A tryptophan in a loop was the most distinctive residue of this site on a DUF3467 domain-containing protein from Alphaproteobacteria. The starting design was a 79-residue minibinder. All structures and binding effects described here were computed, and however plausible, they remain predictions.

Target sequence: MSESSKPGAADQVRAIEWREDSMSTQFANVVNVQGTREQVDLFFGTNRTWNLAETESVVVDLSNRVILTPLAAKRLHSVLGGVLTEYENRHGRLDLDA

Starting design: MNELSEKVFEAVKPLLKQFKKVAKKLGRPDDEDIISVFLIIMTFEGEDVLLIIRYDEKKDEATLSWTVGGETKTKTVKL

Computed backbone of the complex, before any changes:
């Protein structure tokens, strides 16, 4: 039998398979969220300029754009909120003003 | 503190029209009523700065929220 990477139990059970072969990992310290009536775009990138005082421009290298429907974006907001709430319960509050 | 915070605002204020241009460049030709929020982490004179810039196309306004030394200020600018 020519087996796929995970052929056994998945053939006989309703399973969800998560494949990571095409996934990349990147750091982002720049986020842009842009919404219209039809969609919400998430842009992720890095700010290459660490000291604003000495430059008249900011250079951002955008790495990813994710397009969501407005409803999917609202669901993401809810899920992220839940994860952060649990984080704060375990590790202490995250204070955006401090 | 107030002095550093004011310097950050004065450095970013002239860039707000450029954020408007970026929002339009990143949009599609038929996009209407764009709301674009930029979150940028950087430094200014050795201090960490968090910038949140919200461009509202319908109003043609930018709202800058900036956090320096644990203090956040917000100002809206008509473009």
């Amino acid at each position: 039998m020519s087996e796929s990477s995970k052929p056994g139990a998945a053939d006989q059970v309703r399973a969800i398979e998560w494949r990571e072969d095409s996934m990349s990992t990147q750091f982002a310290n720049v986020v842009n969220v842009q919404g219209t009536r039809e969609q919400v775009d998430l842009f992720f990138g890095t700010n290459r300029t660490w000291n604003l005082a000495e430059t008249e421009s900011v250079v951002v290298d955008l790495s990813n754009r994710v397009i969501l429907t407005p409803l999917a974006a609202k669901r993401l907001h809810s899920v992220l909120g839940g994860v952060l709430t649990e984080y704060e319960n375990r590790h202490g509050r995250l204070d955006l003003d401090a | 503190m107030n002095e550093l915070s004011e310097k950050v605002f004065e450095a970013v204020k002239p860039l707000l029209k450029q954020f408007k241009k970026v929002a339009k460049k990143l949009g599609r030709p038929d996009d209407e009523d764009i709301i674009s929020v930029f979150l940028i982490i950087m430094t200014f004179e050795g201090e960490d700065v968090l910038l949140i810039i919200r461009y509202d196309e319908k109003k043609d306004e930018a709202t800058l929220s900036w956090t320096v030394g644990g203090e956040t200020k917000t100002k809206t600018v008509k473009l």

The binder's first strand paired backbone to backbone with target N29, V31, V33 and G35, then continued along the loop carrying the tryptophan, W50, and its neighbour L52. The binder's first helix lay alongside, reaching target L52, Q34 and F43. Each trial was made on, and compared with, the best design so far, called the reference.

## Trial 1: L15

L15→F left predicted binding about the same. In the binder's helix, leucine had only grazed target E56, whereas phenylalanine lay against L52, E56, S57 and V58. The wider contact brought no clear benefit, and the starting design remained the reference.

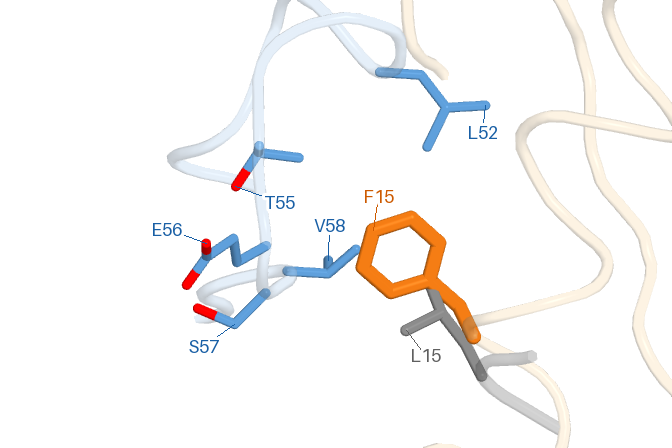
L15→F beside target L52, E56, S57 and V58, with the old side chain gray, the new one orange and target residues blue, as in all close-ups. Here and below, any dashes link polar atoms that lie close in one sampled model; the text goes by what most predictions agree on, which may be fewer bonds.

## Trial 2: F38

F38→M was predicted to strengthen binding. On the binder's first strand, phenylalanine had rested against polar target N32, while methionine met V30, plausibly a better partner for a flexible, nonpolar chain. Binder V12 and F19 gained contact with target L52 and N32, respectively, although backbone hydrogen bonds to target N29 and N32 were lost. M38 was carried forward.

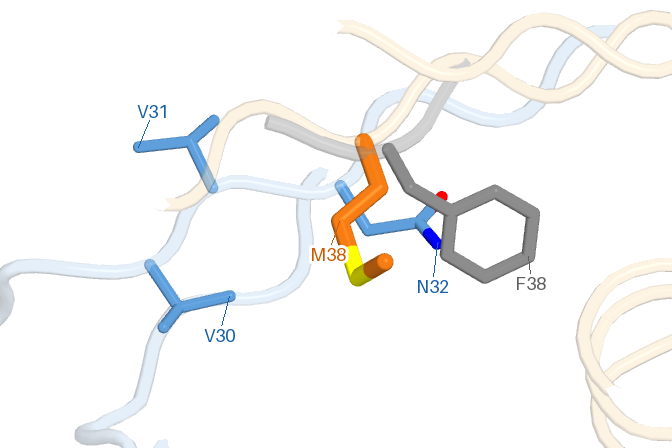
F38→M with target V30, V31 and N32.

## Trial 3: I34

With I34→F, the modelled interface improved. This binder loop residue kept its contact with target Q34 and now also covered T36, a span suited to a flat ring. Nearby, binder D31 hydrogen-bonded to the backbone of target R37, and binder D33 formed a salt bridge with that arginine. These gains apparently outweighed losses that included the salt bridge from binder R28 to target D41. F34 joined the reference.

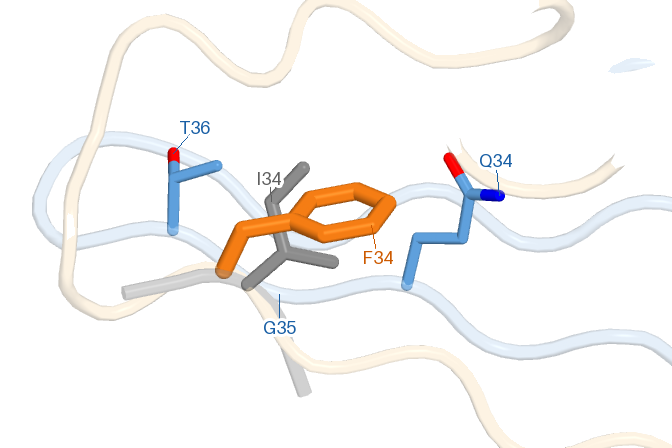
I34→F with target Q34, G35 and T36.

## Trial 4: T43

The T43→F variant scored far below the reference. Threonine, late in the binder's first strand, had paired through its backbone with target W50 and L52 and also hydrogen-bonded to the W50 backbone through its side chain. The variant could not be placed reliably on the target, perhaps because a rigid ring did not fit where the backbones ran so close. T43 was retained.

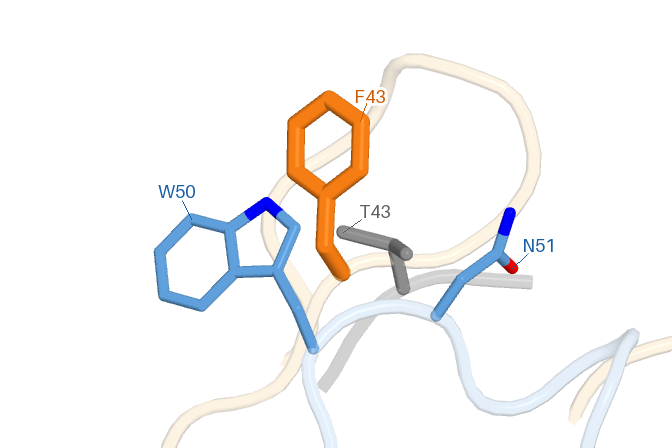
T43→F with target W50 and N51.

## Trial 5: F19

F19→Y was expected to give a stronger binder. The helix phenylalanine had made only slight contact with target N32, and tyrosine formed a hydrogen bond to it. The added hydroxyl probably accounted for the gain by giving the target's amide a polar partner while preserving the ring. Y19 was kept.

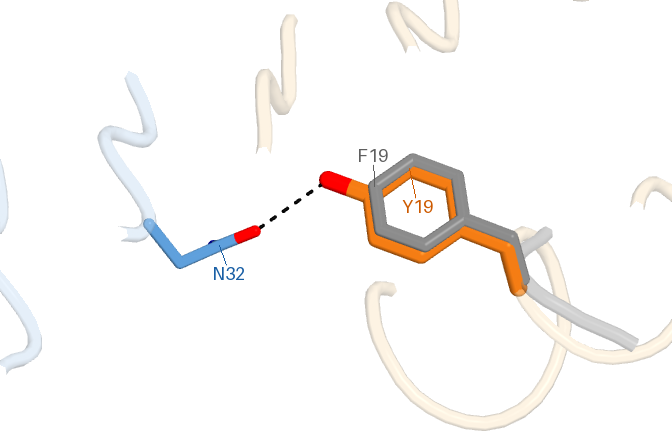
F19→Y with target N32.

## Trial 6: T67

After T67→I, the design scored level with the reference. On the binder's third strand, threonine had brushed target D97 and A98, and isoleucine sat more firmly against D97. A nonpolar group probably had little to gain from an aspartate near the chain's end. Elsewhere, some contacts formed while binder A11 lost target L52. The edit was not adopted.

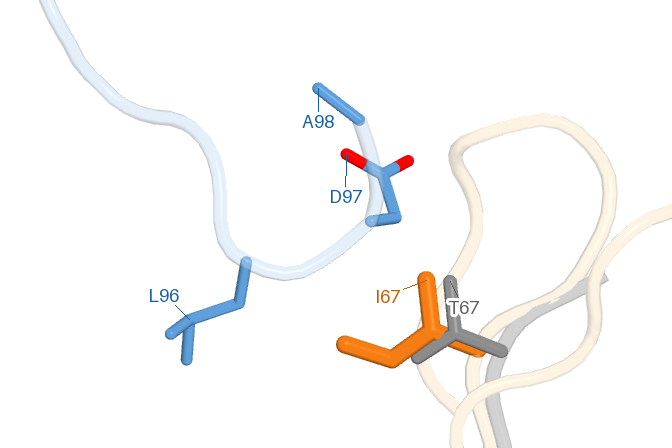
T67→I with target L96, D97 and A98.

## Trial 7: E45

E45→R was predicted to weaken binding. In the loop after the binder's first strand, glutamate had lightly touched target A53, and arginine was just as marginal beside N51. Binder A11 lost contact with target L52, but the contacts offered no clear explanation. The reference kept E45.

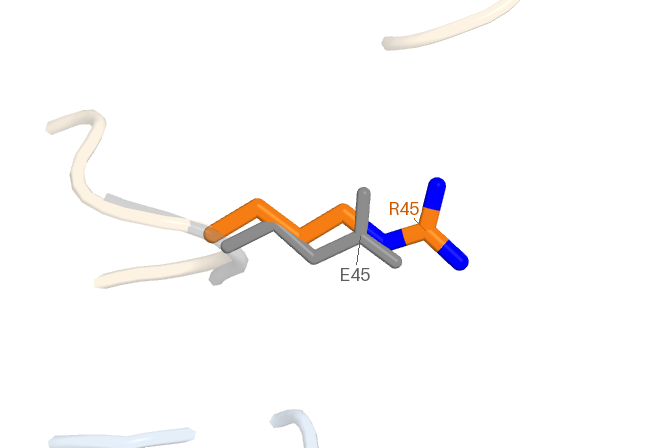
E45→R, with no target residue close enough to be drawn.

## Trial 8: V37 and L50

When V37→L and L50→V were made together, the modelled interface deteriorated. Binder position 37, in the first strand, kept its backbone pairing with target V33. On the second strand, binder L50 had reached target A98, but the shorter valine made no lasting contact. Binder M42 also lost target W50. Reduced nonpolar contact may have mattered, but the edits could not be judged separately, and both were dropped.

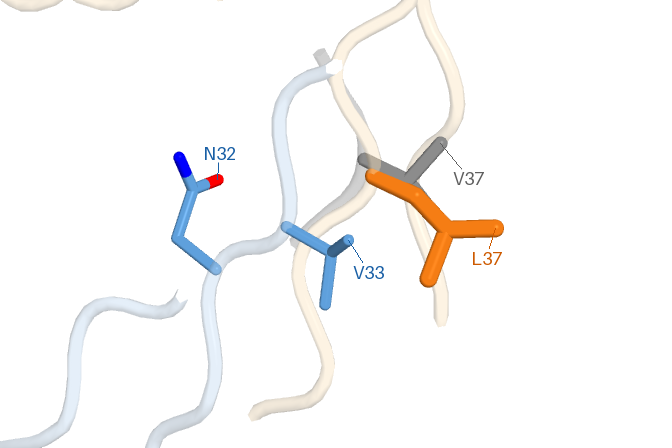
V37→L, one of the paired edits, with target N32 and V33.

## Trial 9: R28 and D48

The combination of R28→E and D48→K scored above the reference. Neither arginine nor glutamate at binder loop position 28 held a steady target contact. On the second strand, aspartate had only skimmed target A98, whereas lysine lay against it and hydrogen-bonded to its backbone. A positive charge would suit this acidic end of the target, though neither edit was tested alone. Both were carried forward.

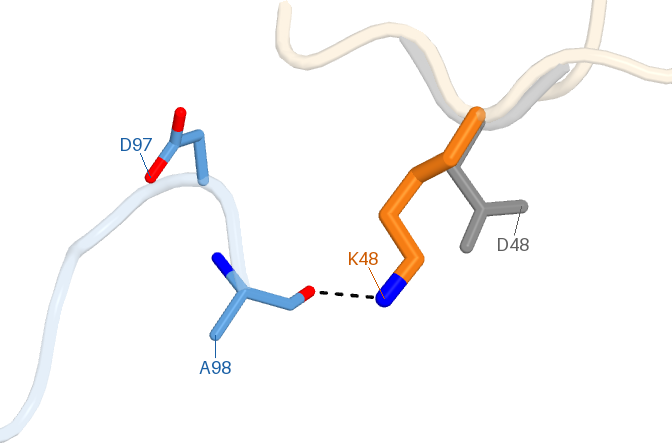
D48→K, one of the paired edits, with target D97 and A98.

## Trial 10: I40

I40→Y was expected to make a much weaker binder. Isoleucine, in the middle of the binder's first strand, had fitted against target V30 and N47. Tyrosine kept V30 but exchanged N47 for V58 and V60, and binder M42 lost target T49. The ring and its hydroxyl may have been too large and polar for this valine-lined space. I40 stayed.

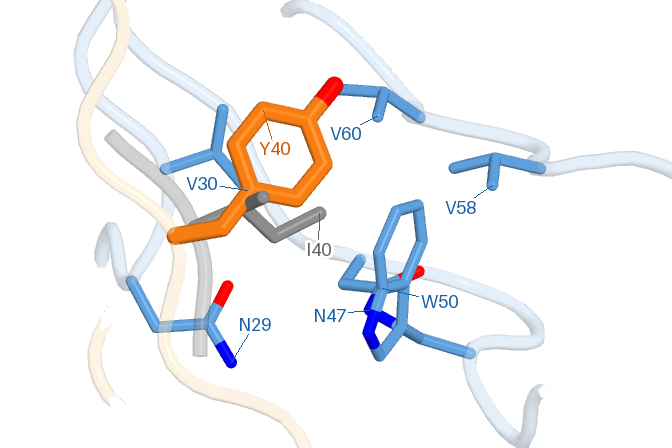
I40→Y among target N29, V30, N47, W50, V58 and V60.

## Trial 11: A23

With A23→D, the modelled interface deteriorated sharply. The backbone of this helix alanine had hydrogen-bonded to target Q34, and the variant had no dependable bound arrangement. So close an approach probably left little room for a larger, charged side chain, and aspartate also tends to destabilize helices. The edit was discarded.

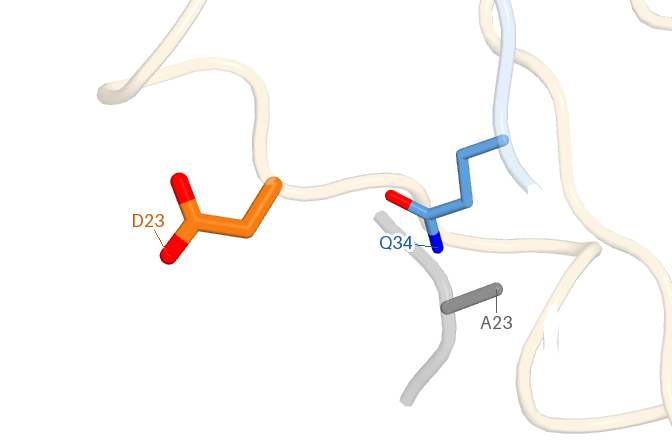
A23→D near target Q34, with the variant laid onto the earlier design's pose.

## Trial 12: V8

V8→S was predicted to weaken binding greatly. Valine, early in the binder's helix, had been only at the fringe of target L52, and serine had no persistent contact. Binder L26, M38 and M42 lost target L62, V30 and T49, respectively. Such scattered losses suggested that valine supported the binder's own fold, which a small polar residue might not do. V8 was retained.

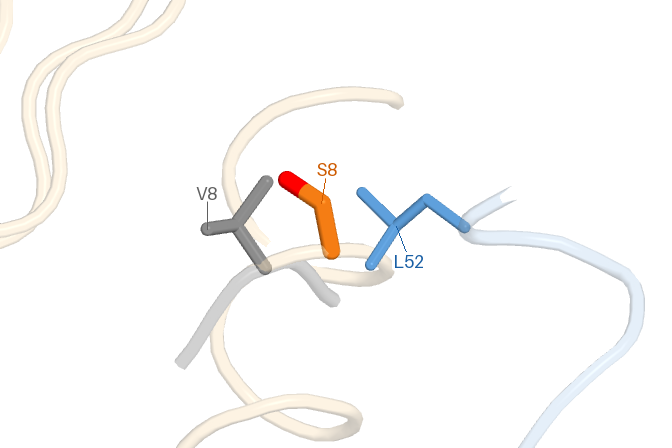
V8→S near target L52, with the old binder laid onto the new pose.

## Trial 13: F34 and S36

The variant carrying F34→W and S36→N scored below the reference. In the binder's loop, tryptophan kept target Q34 but lost T36. In the first strand, asparagine reproduced serine's hydrogen bonds to target N32 and Q34. Binder L26 and M42 lost target L62 and T49, respectively. A poorer fit of the larger ring was plausible, although asparagine could also have contributed. Neither edit was kept.

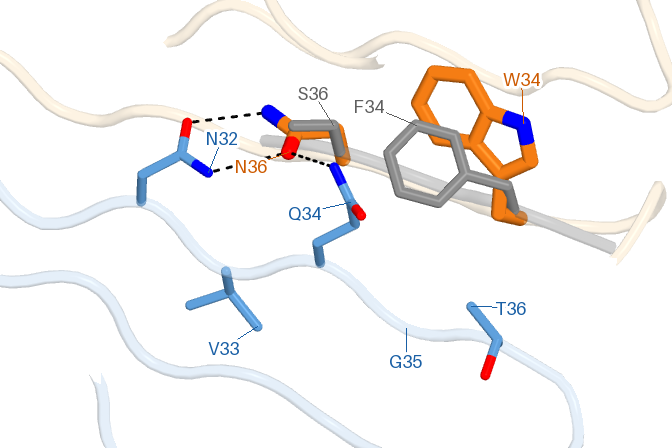
F34→W and S36→N along target N32 through T36.

## Trial 14: E45

E45→V made no appreciable difference to predicted binding. Like glutamate, valine stayed on the outskirts of target N51 and A53. The negative charge in this binder loop therefore seemed dispensable, and the earlier setback more likely reflected arginine's length or positive charge. The reference was unchanged.

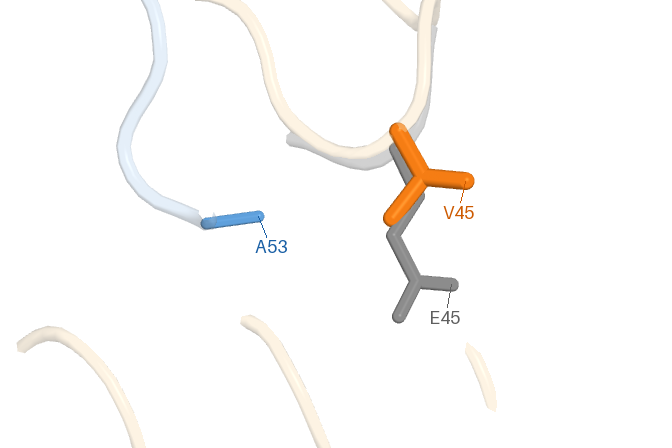
E45→V with target A53.

## Trial 15: T43

With T43→M, the modelled interface neither improved nor deteriorated. Methionine preserved the binder strand's backbone pairing with target W50 and L52. It gave up threonine's side-chain hydrogen bond and lay against W50, which binder M42 no longer contacted. The hydroxyl thus appeared replaceable, supporting shape as the likely problem with phenylalanine. The reference kept threonine.

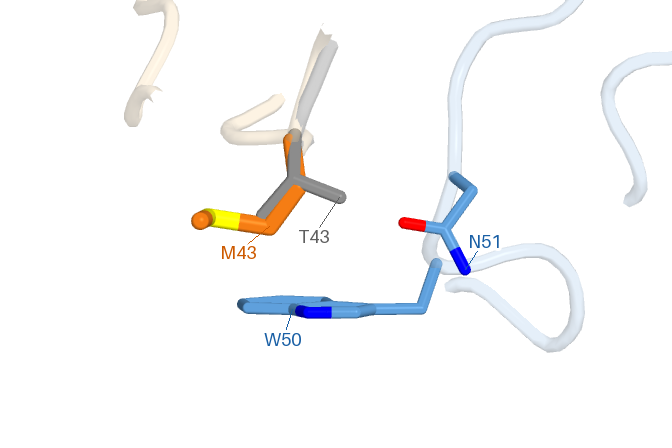
T43→M with target W50 and N51.

## Trial 16: D31

D31→E was expected to yield a weaker binder. Glutamate in this binder loop still met target T36 but lacked aspartate's hydrogen bond to the R37 backbone. Binder F34 and L26 lost target T36 and L62, respectively, and new contacts elsewhere did not compensate. With the charge unchanged, the extra length probably disturbed the loop's fit. D31 remained.

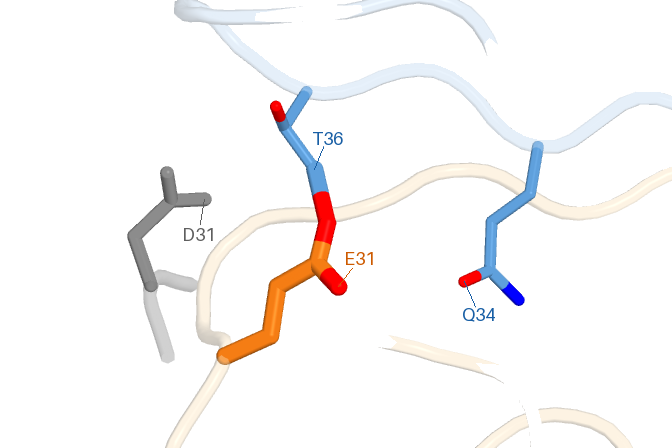
D31→E with target Q34 and T36, the old binder laid onto the new pose.

## Trial 17: F34

F34→Y scored below the reference. Like tryptophan, tyrosine in this binder loop retained target Q34 but lost T36. Binder D31 also lost both T36 and its hydrogen bond to the target R37 backbone, and binder L26 lost target L62. The hydroxyl that helped at binder position 19 seemed here to unsettle the loop. F34 was retained.

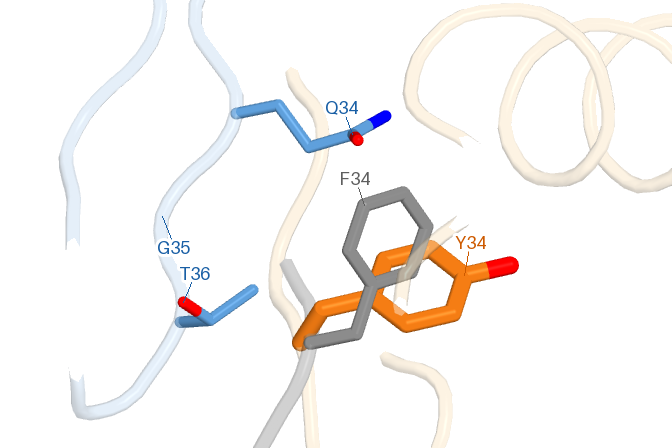
F34→Y with target Q34, G35 and T36.

## The resulting design

The best design emerged from trial 9 and carried F19→Y, R28→E, I34→F, F38→M and D48→K. It scored far above the starting design, and its interface was predicted with confidence.

Final design: MNELSEKVFEAVKPLLKQYKKVAKKLGEPDDEDFISVMLIIMTFEGEKVLLIIRYDEKKDEATLSWTVGGETKTKTVKL

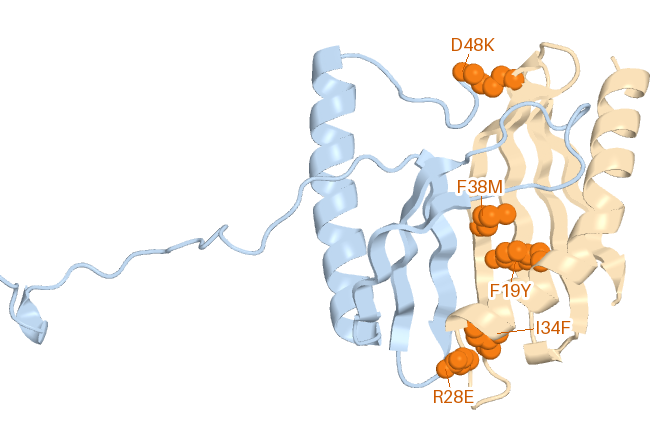
The final complex, with the target pale blue, the binder pale orange and side chains that differ from the start as orange spheres.

## What the predictions favored

The predictions favored a binder strand, residues 35 to 43, paired with target V31, V33 and G35 and with the backbone of W50 and L52. Along it, target V30 suited nonaromatic, nonpolar side chains, binder M38 and I40, while binder M42 and F44 covered target L52. Target N32 suited hydrogen-bonding partners, supplied by binder Y19 and S36.

Around target Q34, T36 and R37, the preferred binder loop combined a plain phenyl ring at 34 with a short acid at 31, and D33 supplied a salt bridge. Binder K48 plausibly suited the target's acidic tail, though its benefit was seen only together with E28. The helix fared best with small A23 and nonpolar V8.

The predictions argued most strongly against aromatic rings at binder positions 40 and 43, aspartate at 23 and serine at 8, and also against tyrosine at 34, glutamate at 31 and arginine at 45. Added contact at binder positions 15 and 67 brought no predicted gain, suggesting that well-matched shape and chemistry mattered more than extra coverage.